A nanobody against an integrase DNA-binding domain

The surface covered by this nanobody lay across the strands, loops and neighbouring helix of an integrase DNA-binding domain-containing protein from Pasteurellaceae. It offered nonpolar side chains and exposed backbone, with several charged residues among them. Every structure and every effect on binding described here was computed, and none was measured.

Target sequence: MPRTTKPLTNTEVERSKPKEKEYSLSDGNGLTLRIKPNGSKPWLFNYYHPITKKRTNAGLGTYPALSLAQARSIREEYRSFLAQDIATGT

Starting nanobody: EVQLLESGGGEVQPGGSLRLSCAASGFTLSDYIMHWYRQAPGKQREWVSTIFDYGNTVYAESVKGRFTISRDNAKNTLYLQMSSLRAEDTAVYYCARLREGNDDPLVWGQGTLVTVKP

A model of the two together, with the target as the first chain:
């Protein structure tokens, strides 16, 4: 089974530049940095909601106010919570 | 009309405690991922803590063990309990709800100032 894309580096995040159209960089496991034409770099976390059964795309904050390491911490806490399905009762 | 109103800031001595409140109106707080951020004078705004819609919490390393994010769903209010405060915690503190559509965290409160005196 193939593994996912390479994780982002801090250098990639820091040096990503706006373009005419927005684009995204993936860290894997649902975490994406979007680079908007206006220079904003919001972090997005995409996951499958275990109760509503809907794909959800949650904004976590904007780089550099939320660093790569911090965005990963939020993702990993939520992934750990989701992996505890018995705690959510489904 | 979504509004967030922070309160509870003030001056405190090192090692002291404060509890910040964020009263939410126009939406149900527990349906959203909510955050605390802070901005010291002349510095970039930085993430402090997050509470998820399921109630799990995450903290910036600099505040772990000293700060606790919580909410009271009946009062539609988010809290940040701060203890063991240090001079470097001096900042304006903001609560935030992330926008649906998710490009930026665009719903901010006005902020409440916390000053930790030397």
């Amino acid at each position: 089974m193939p593994r996912t894309t390479k994780p982002l580096t801090n250098t990639e995040v820091e040096r990503s530049k706006p373009k005419e159209k927005e684009y995204s960089l993936s860290d894997g496991n649902g975490l994406t940095l979007r680079i908007k034409p206006n220079g904003s770099k919001p972090w997005l976390f995409n996951y499958y909601h275990p109760i509503t059964k809907k794909r959800t795309n949650a904004g976590l904050g904007t780089y550099p106010a939320l660093s790569l390491a911090q965005a990963r911490s939020i993702r990993e806490e939520y992934r750990s919570f989701l992996a505890q399905d018995i705690a959510t009762g489904t | 009309e979504v509004q967030l109103l922070e309160s509870g800031g003030g001056e405190v001595q090192p090692g002291g405690s404060l509890r910040l409140s964020c009263a939410a109106s126009g939406f149900t707080l527990s349906d959203y991922i909510m955050h605390w951020y802070r901005q010291a004078p002349g510095k970039q705004r930085e993430w402090v803590s997050t509470i998820f819609d399921y109630g799990n919490t995450v903290y910036a390393e600099s505040v772990k063990g000293r700060f606790t994010i919580s909410r009271d769903n009946a009062k539609n209010t988010l809290y940040l309990q701060m203890s063991s405060l240090r001079a470097e915690d001096t900042a304006v503190y903001y609560c935030a709800r992330l926008r649906e559509g998710n490009d930026d965290p665009l719903v901010w409160g006005q902020g409440t100032l916390v000053t930790v005196k030397p």

Numbering ran sequentially along each chain, without an antibody scheme. At the start, the binder's framework residues Tyr37 and Trp47 hydrogen-bonded to the backbone of target Leu60 and Ala65, respectively. The binder's CDR2 loop lay along the helix, its His35 and Leu98 rested on target Leu60, and its Asp103 formed salt bridges with target Arg34 and Lys36. Each mutant carried one replacement in the binder, made in the running best and compared with it.

1. The asparagine 56 to glycine change was predicted to help binding. In CDR2, Asn56 had rested against target Glu77 and Phe81, whereas glycine only grazed Glu77. The polar side chain may have cost more to bury than it returned, or glycine may have suited the loop's shape. This mutant became the running best.

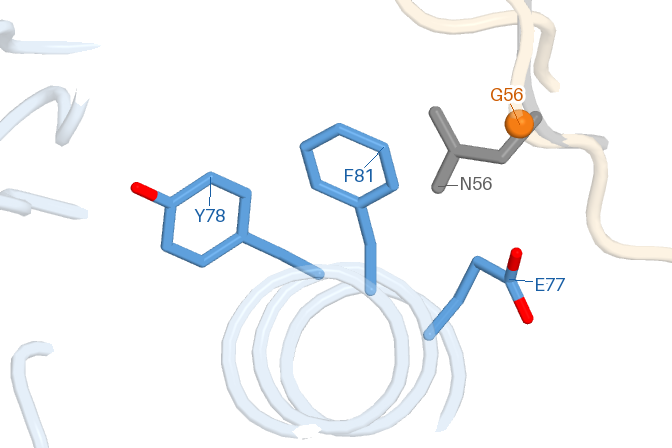
Asparagine 56 to glycine, with the old side chain in gray, the new residue in orange, and target Glu77, Tyr78 and Phe81 in blue. The close-ups each come from a single predicted structure, whose polar contacts are dashed; a bond that most other predictions lack is treated as absent in the text.

2. If tested, tyrosine 54 to threonine was expected to come out behind the running best. The CDR2 tyrosine had lain against target Tyr78 and Phe81. Threonine kept Phe81 and met target His49 but lost Tyr78, suggesting that a small polar side chain covered this aromatic patch less well. Tyr54 stayed.

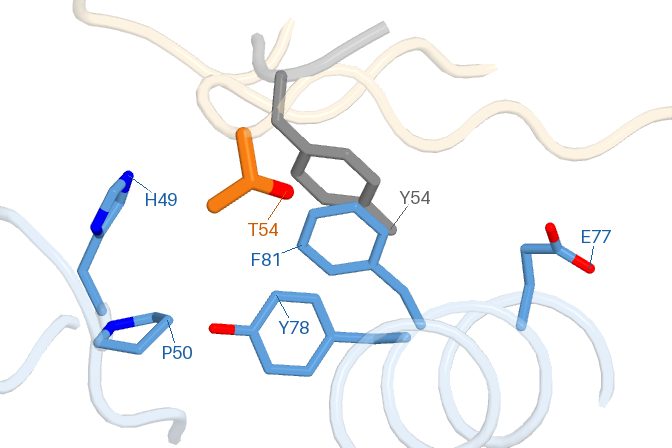
Tyrosine 54 to threonine, beside target His49, Tyr78 and Phe81.

3. Here is what arginine 99 to aspartate did to this binder: it lowered the predicted affinity. Neither residue at this CDR3 position made a lasting contact with the target, so contacts did not explain the loss. Reversing the charge might have altered the loop or its longer-range electrostatics. Arg99 was retained.

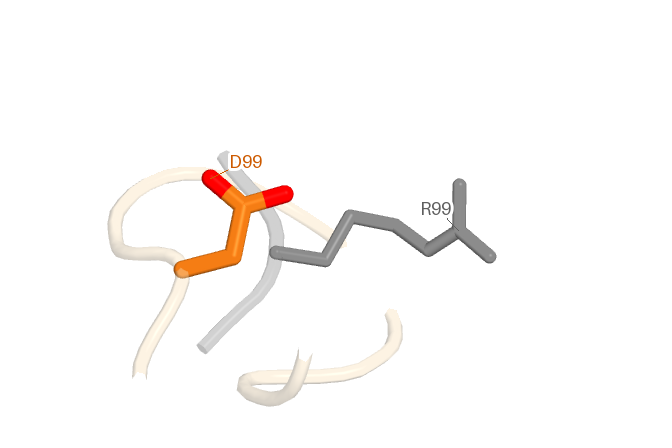
Arginine 99 to aspartate, with no target residue near enough to be drawn.

4. The valine 58 to histidine change was predicted to hurt binding severely. Val58 of CDR2 had fitted against Ser73, Ile74 and Glu77 on the target helix, and the mutant could not be placed reliably on the target. A larger, more polar ring probably did not fit where the compact valine sat, and valine was kept.

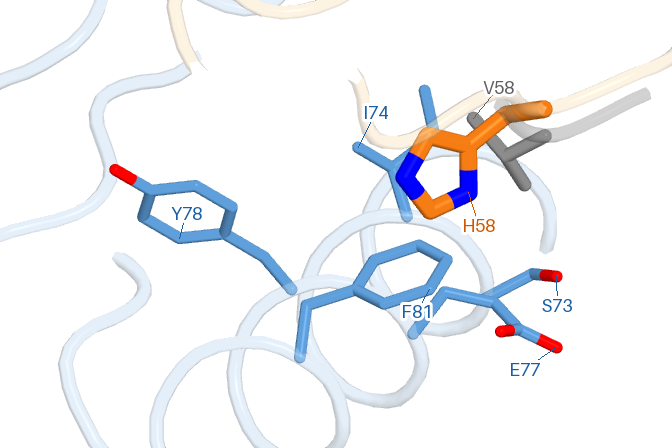
Valine 58 to histidine, beside target Ser73, Ile74 and Glu77.

5. In a test, phenylalanine 52 to lysine was expected to fall far behind the running best. This CDR2 ring had covered target Ile74, Glu77 and Tyr78, and with lysine no dependable binding arrangement emerged. Burying a charge against Ile74 and Tyr78 plausibly outweighed any attraction to Glu77. The replacement was dropped.

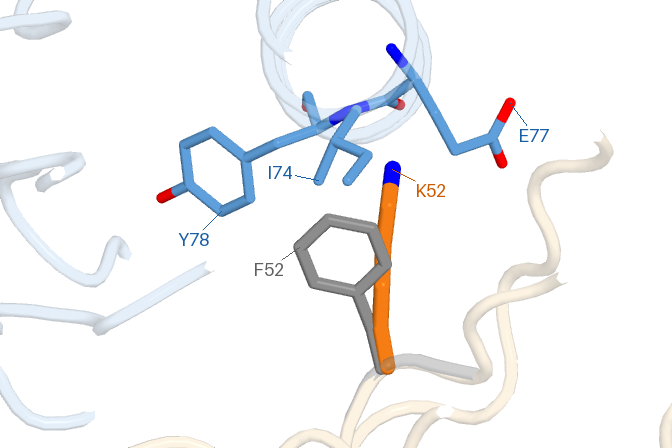
Phenylalanine 52 to lysine, laid onto the earlier design's pose beside target Ile74, Glu77 and Tyr78.

6. As for leucine 98 to histidine, it sharply lowered the computed affinity. Leu98, in CDR3, had sat against target Gly59, but the mutant's position on the target was uncertain. A rigid, polar ring may have been hard to accommodate so close to the strand's backbone. The running best was unchanged.

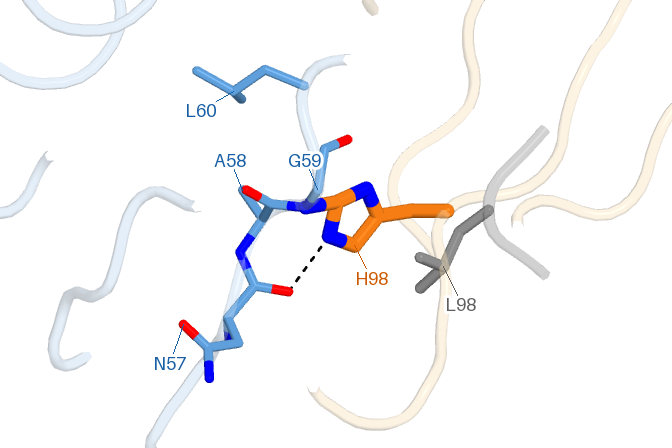
Leucine 98 to histidine, beside target Ala58, Gly59 and Leu60.

7. The isoleucine 33 to phenylalanine change helped predicted binding. In CDR1, isoleucine had only brushed target Tyr47 and Ala58. Phenylalanine settled against both and reached target Leu60 and Tyr78, while binder Asp53 gained a hydrogen bond and packing with Tyr78. The ring appeared to fill a nonpolar space between strands and helix, and it was carried forward with Gly56.

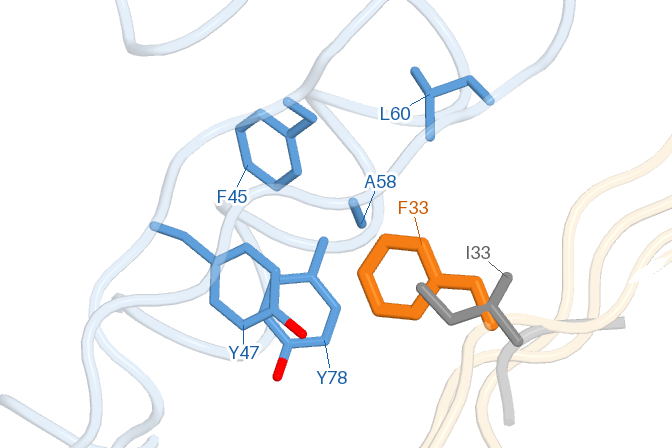
Isoleucine 33 to phenylalanine, among target Phe45, Tyr47, Ala58, Leu60 and Tyr78.

8. If tested, aspartate 53 to tyrosine was expected to trail the running best. Asp53 of CDR2 had hydrogen-bonded to target His49 and Tyr78. Tyrosine kept the Tyr78 bond and touched target Pro50, but lost His49. Binder Tyr54 gained a bond to the backbone of target Glu77, while binder His35 and Val58 lost target Leu60 and Ser73, respectively. The added bulk may have shifted the interface, and aspartate stayed.

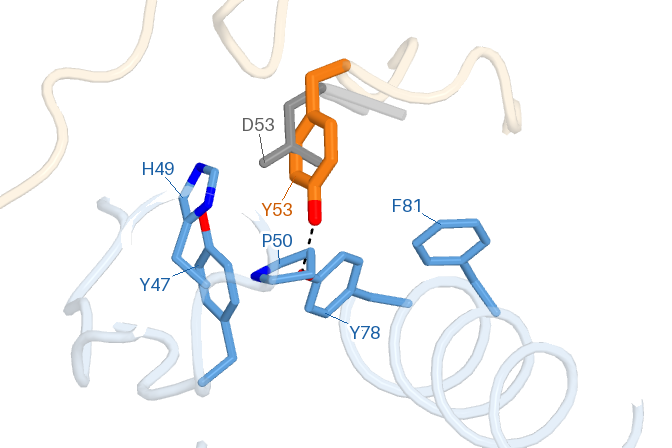
Aspartate 53 to tyrosine, beside target His49, Pro50 and Tyr78.

9. Here is what aspartate 53 to methionine did: it lowered the modelled affinity. Methionine leaned on target Tyr47 and His49, but the hydrogen bonds to target His49 and Tyr78 were gone. Flexible nonpolar packing seemed a poor exchange for the short polar side chain, and the mutant was set aside.

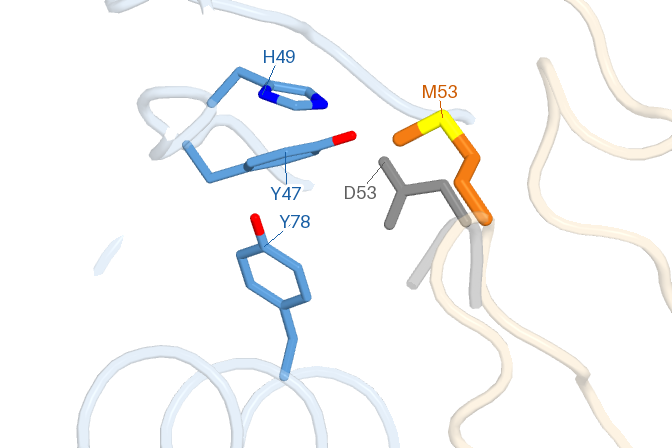
Aspartate 53 to methionine, beside target Tyr47, His49 and Tyr78.

10. The aspartate 53 to tryptophan change was computed to hurt binding. The indole spread over target His49, Pro50, Ile51, Tyr78 and Phe81, and binder Asn102 gained a backbone hydrogen bond with target Arg34. Aspartate's hydrogen bonds were lost, however, and wider coverage apparently did not compensate. Asp53 remained.

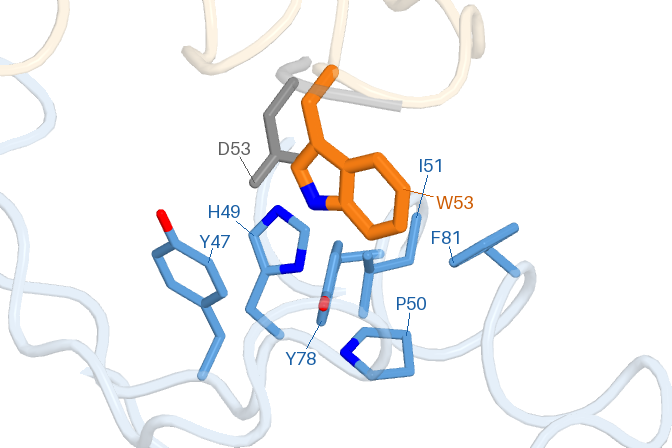
Aspartate 53 to tryptophan, among target His49, Pro50, Ile51, Tyr78 and Phe81.

11. Put to a test, aspartate 53 to leucine was expected to finish behind the running best. Leucine traded the hydrogen bonds for contact with target Tyr47, His49 and Pro50. Binder Tyr54 left target Tyr78 for Pro50 and Ile51, and binder Glu100 met target Asn57. Like the other larger replacements here, it suggested a preference for a short polar residue and was not kept.

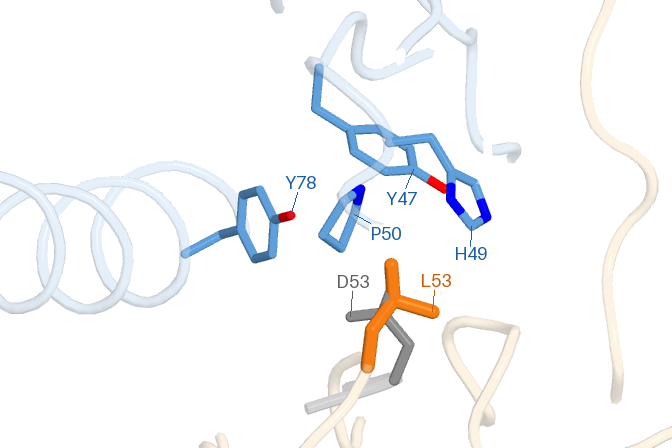
Aspartate 53 to leucine, beside target Tyr47, His49, Pro50 and Tyr78.

12. As for tyrosine 54 to isoleucine, it left the predicted affinity about the same. Unlike threonine earlier, isoleucine held both target Tyr78 and Phe81, and it added Pro50. Binder Asn102 gained a hydrogen bond to target Arg34, while binder Asp53 and Val58 lost target Tyr78 and Ser73, respectively. Nonpolar coverage seemed to matter more than the ring itself, but without a gain Tyr54 stayed.

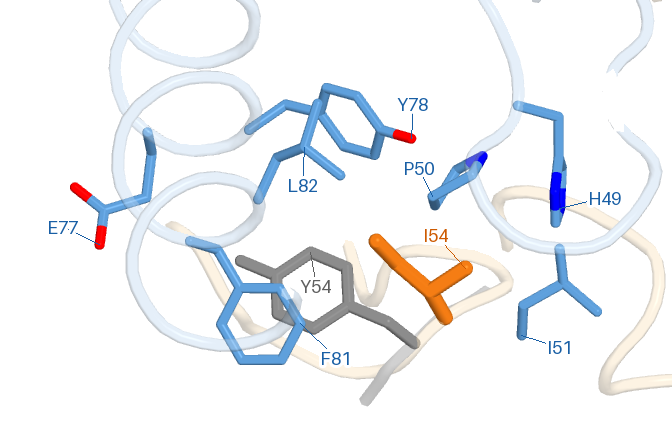
Tyrosine 54 to isoleucine, beside target Pro50, Tyr78 and Phe81.

13. The glutamate 100 to tryptophan change was predicted to be roughly neutral for binding. This CDR3 residue gave up a salt bridge with target Lys36 to lie on target Thr56 and Ala58. Binder Arg99 gained a backbone hydrogen bond with target Gly59 but approached the like-charged target Arg34, and binder Asp53 lost its packing against target Tyr78. Gains and losses probably cancelled, and Glu100 was retained.

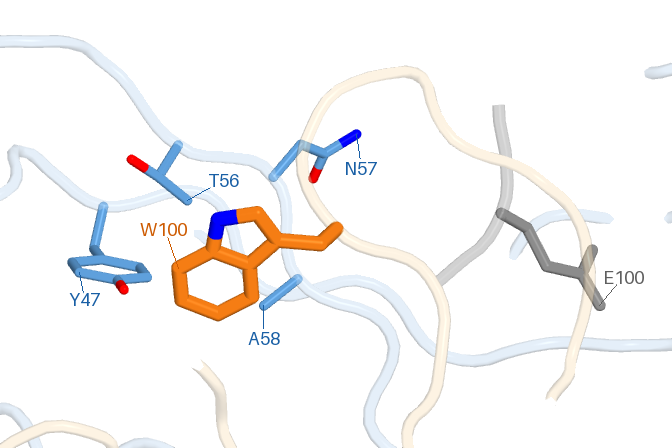
Glutamate 100 to tryptophan, with the old binder laid onto the new pose beside target Thr56, Asn57 and Ala58.

14. If tested, leucine 98 to glycine was expected to come out ahead of the running best. Leucine had by now been touching target Leu60 and bonding, backbone to backbone, with target Gly59. Glycine scarcely met Gly59, but binder Arg99 took over that bond, and binder Glu100 and Pro105 settled against target Asn57 and Pro42, respectively. Removing the side chain probably let CDR3 sit closer to the strands, consistent with histidine's poor showing. Gly98 joined Phe33 and Gly56 in the running best.

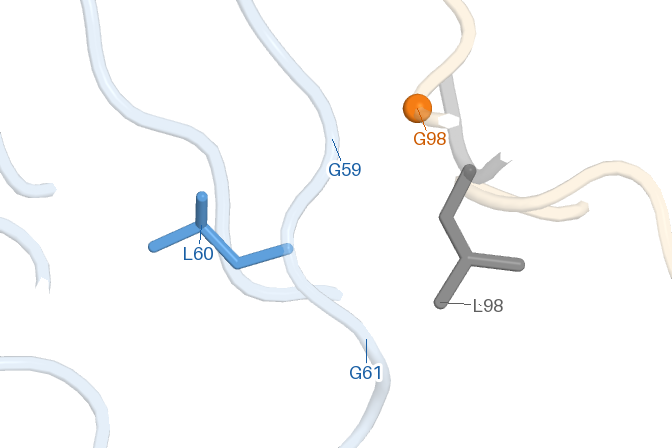
Leucine 98 to glycine, beside target Gly59, Leu60 and Gly61.

15. Here is what phenylalanine 52 to arginine did to this binder: it greatly lowered the predicted affinity. The ring had still covered target Ile74, Glu77 and Tyr78, whereas the mutant yielded no trustworthy complex. Together with lysine, this suggested that the site tolerated a long, positively charged side chain poorly. Phe52 stayed.

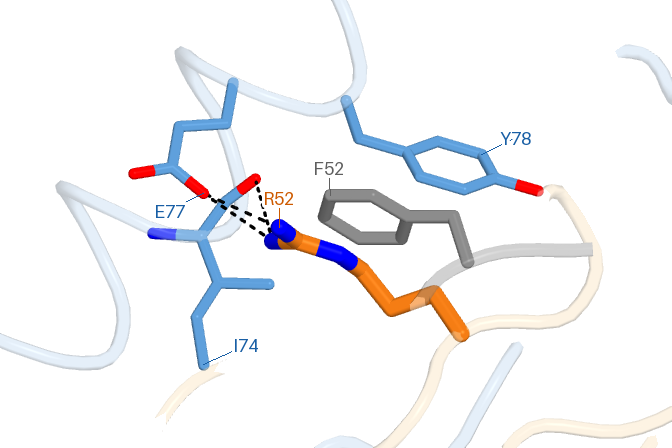
Phenylalanine 52 to arginine, beside target Ile74, Glu77 and Tyr78.

16. The phenylalanine 33 to leucine change was about neutral for modelled binding. Leucine kept target Tyr47 and Ala58 but lost Phe45, Leu60 and Tyr78. Binder Phe52 picked up target Phe45 and Tyr47, perhaps compensating. Binder Asp53 also met Tyr47, while losing its bonds to target His49 and Tyr78 and its packing on the latter, so those bonds alone could not explain the preference for aspartate. Phe33 was kept.

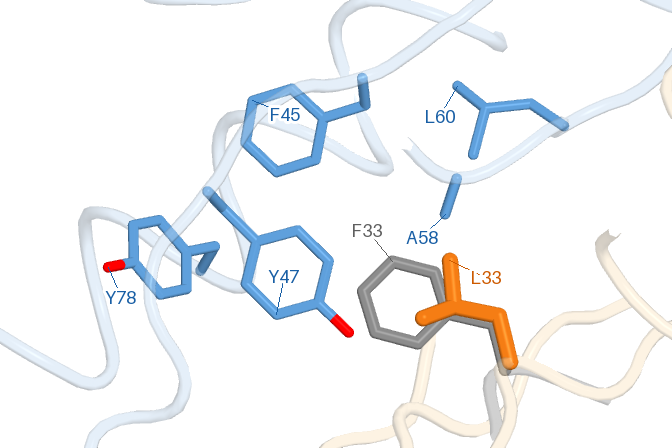
Phenylalanine 33 to leucine, among target Phe45, Tyr47, Ala58, Leu60 and Tyr78.

17. In a test, phenylalanine 52 to leucine was expected to come out about level with the running best. Leucine held target Glu77 and Tyr78 but released Ile74, which binder Phe33 and Thr50 then covered. Set against lysine and arginine, this implied that the position needed nonpolar character more than aromaticity. The running best did not change.

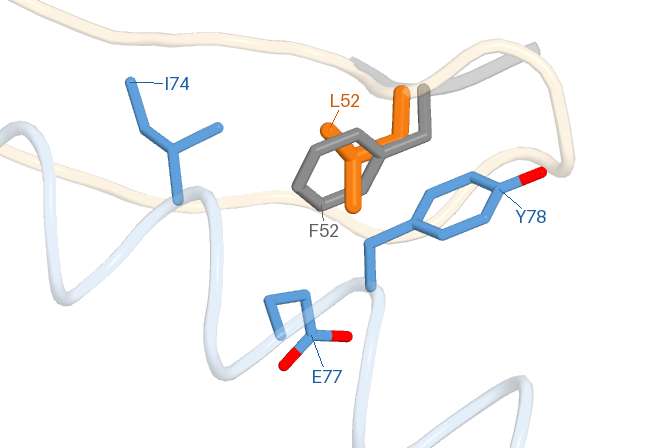
Phenylalanine 52 to leucine, beside target Ile74, Glu77 and Tyr78.

18. As for glutamate 100 to leucine, it steeply lowered the computed affinity. Glu100 had lain against target Asn57 and hydrogen-bonded to its backbone, and the mutant could not be positioned with confidence. Losing that bond may have mattered, although tryptophan had been tolerated before Gly98 changed the loop's contacts, so the cause remained uncertain. Glutamate was kept.

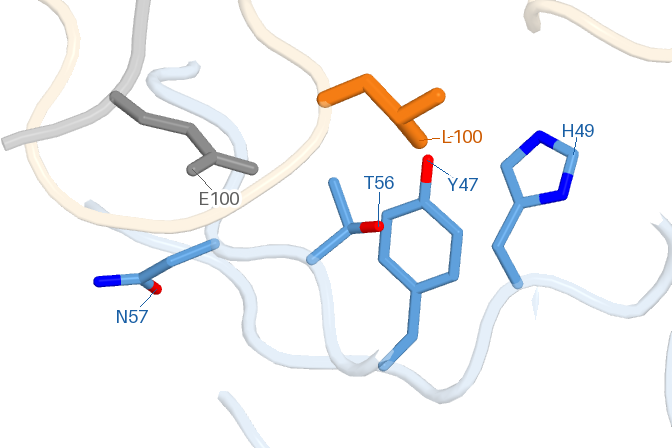
Glutamate 100 to leucine, laid onto the earlier design's pose beside target Tyr47, His49, Thr56 and Asn57.

The best design overall was mutant 14, which combined asparagine 56 to glycine, isoleucine 33 to phenylalanine and leucine 98 to glycine. It was predicted to bind far better than the starting nanobody, and its interface was modelled with confidence.

Final nanobody: EVQLLESGGGEVQPGGSLRLSCAASGFTLSDYFMHWYRQAPGKQREWVSTIFDYGGTVYAESVKGRFTISRDNAKNTLYLQMSSLRAEDTAVYYCARGREGNDDPLVWGQGTLVTVKP

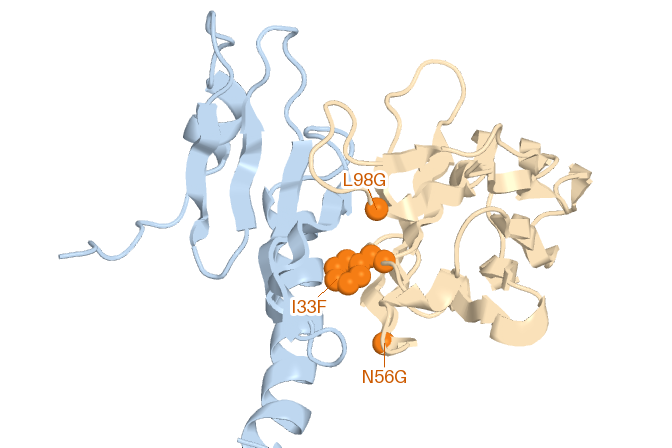
The whole final complex, with the target in pale blue, the binder in pale orange, and the side chains that differ from the start as orange spheres.

Taken together, the predictions favored a binder with nonpolar side chains along the target helix and the adjoining strands. Binder Phe33 reached from target Phe45, Tyr47, Ala58 and Leu60 across to Tyr78, while binder Phe52, Tyr54 and Val58 covered the helix from Ser73 to Phe81. Leucine served about as well at binder position 33 or 52, as did isoleucine at 54. The binder's His35, Tyr37, Trp47, Asp103, Pro105 and Leu106 also made contacts, but their importance was not tested.

Around that core, the predictions favored a short polar aspartate at binder position 53, glycine at 56 and 98, arginine at 99 and, once Gly98 was present, glutamate at 100, with CDR3 hydrogen-bonded to the backbone of target Asn57 and Gly59. They disfavored larger nonpolar or aromatic residues at binder position 53, threonine at 54 and aspartate at 99. They weighed most heavily against a positive charge at 52, histidine at 58 or 98, and leucine at 100.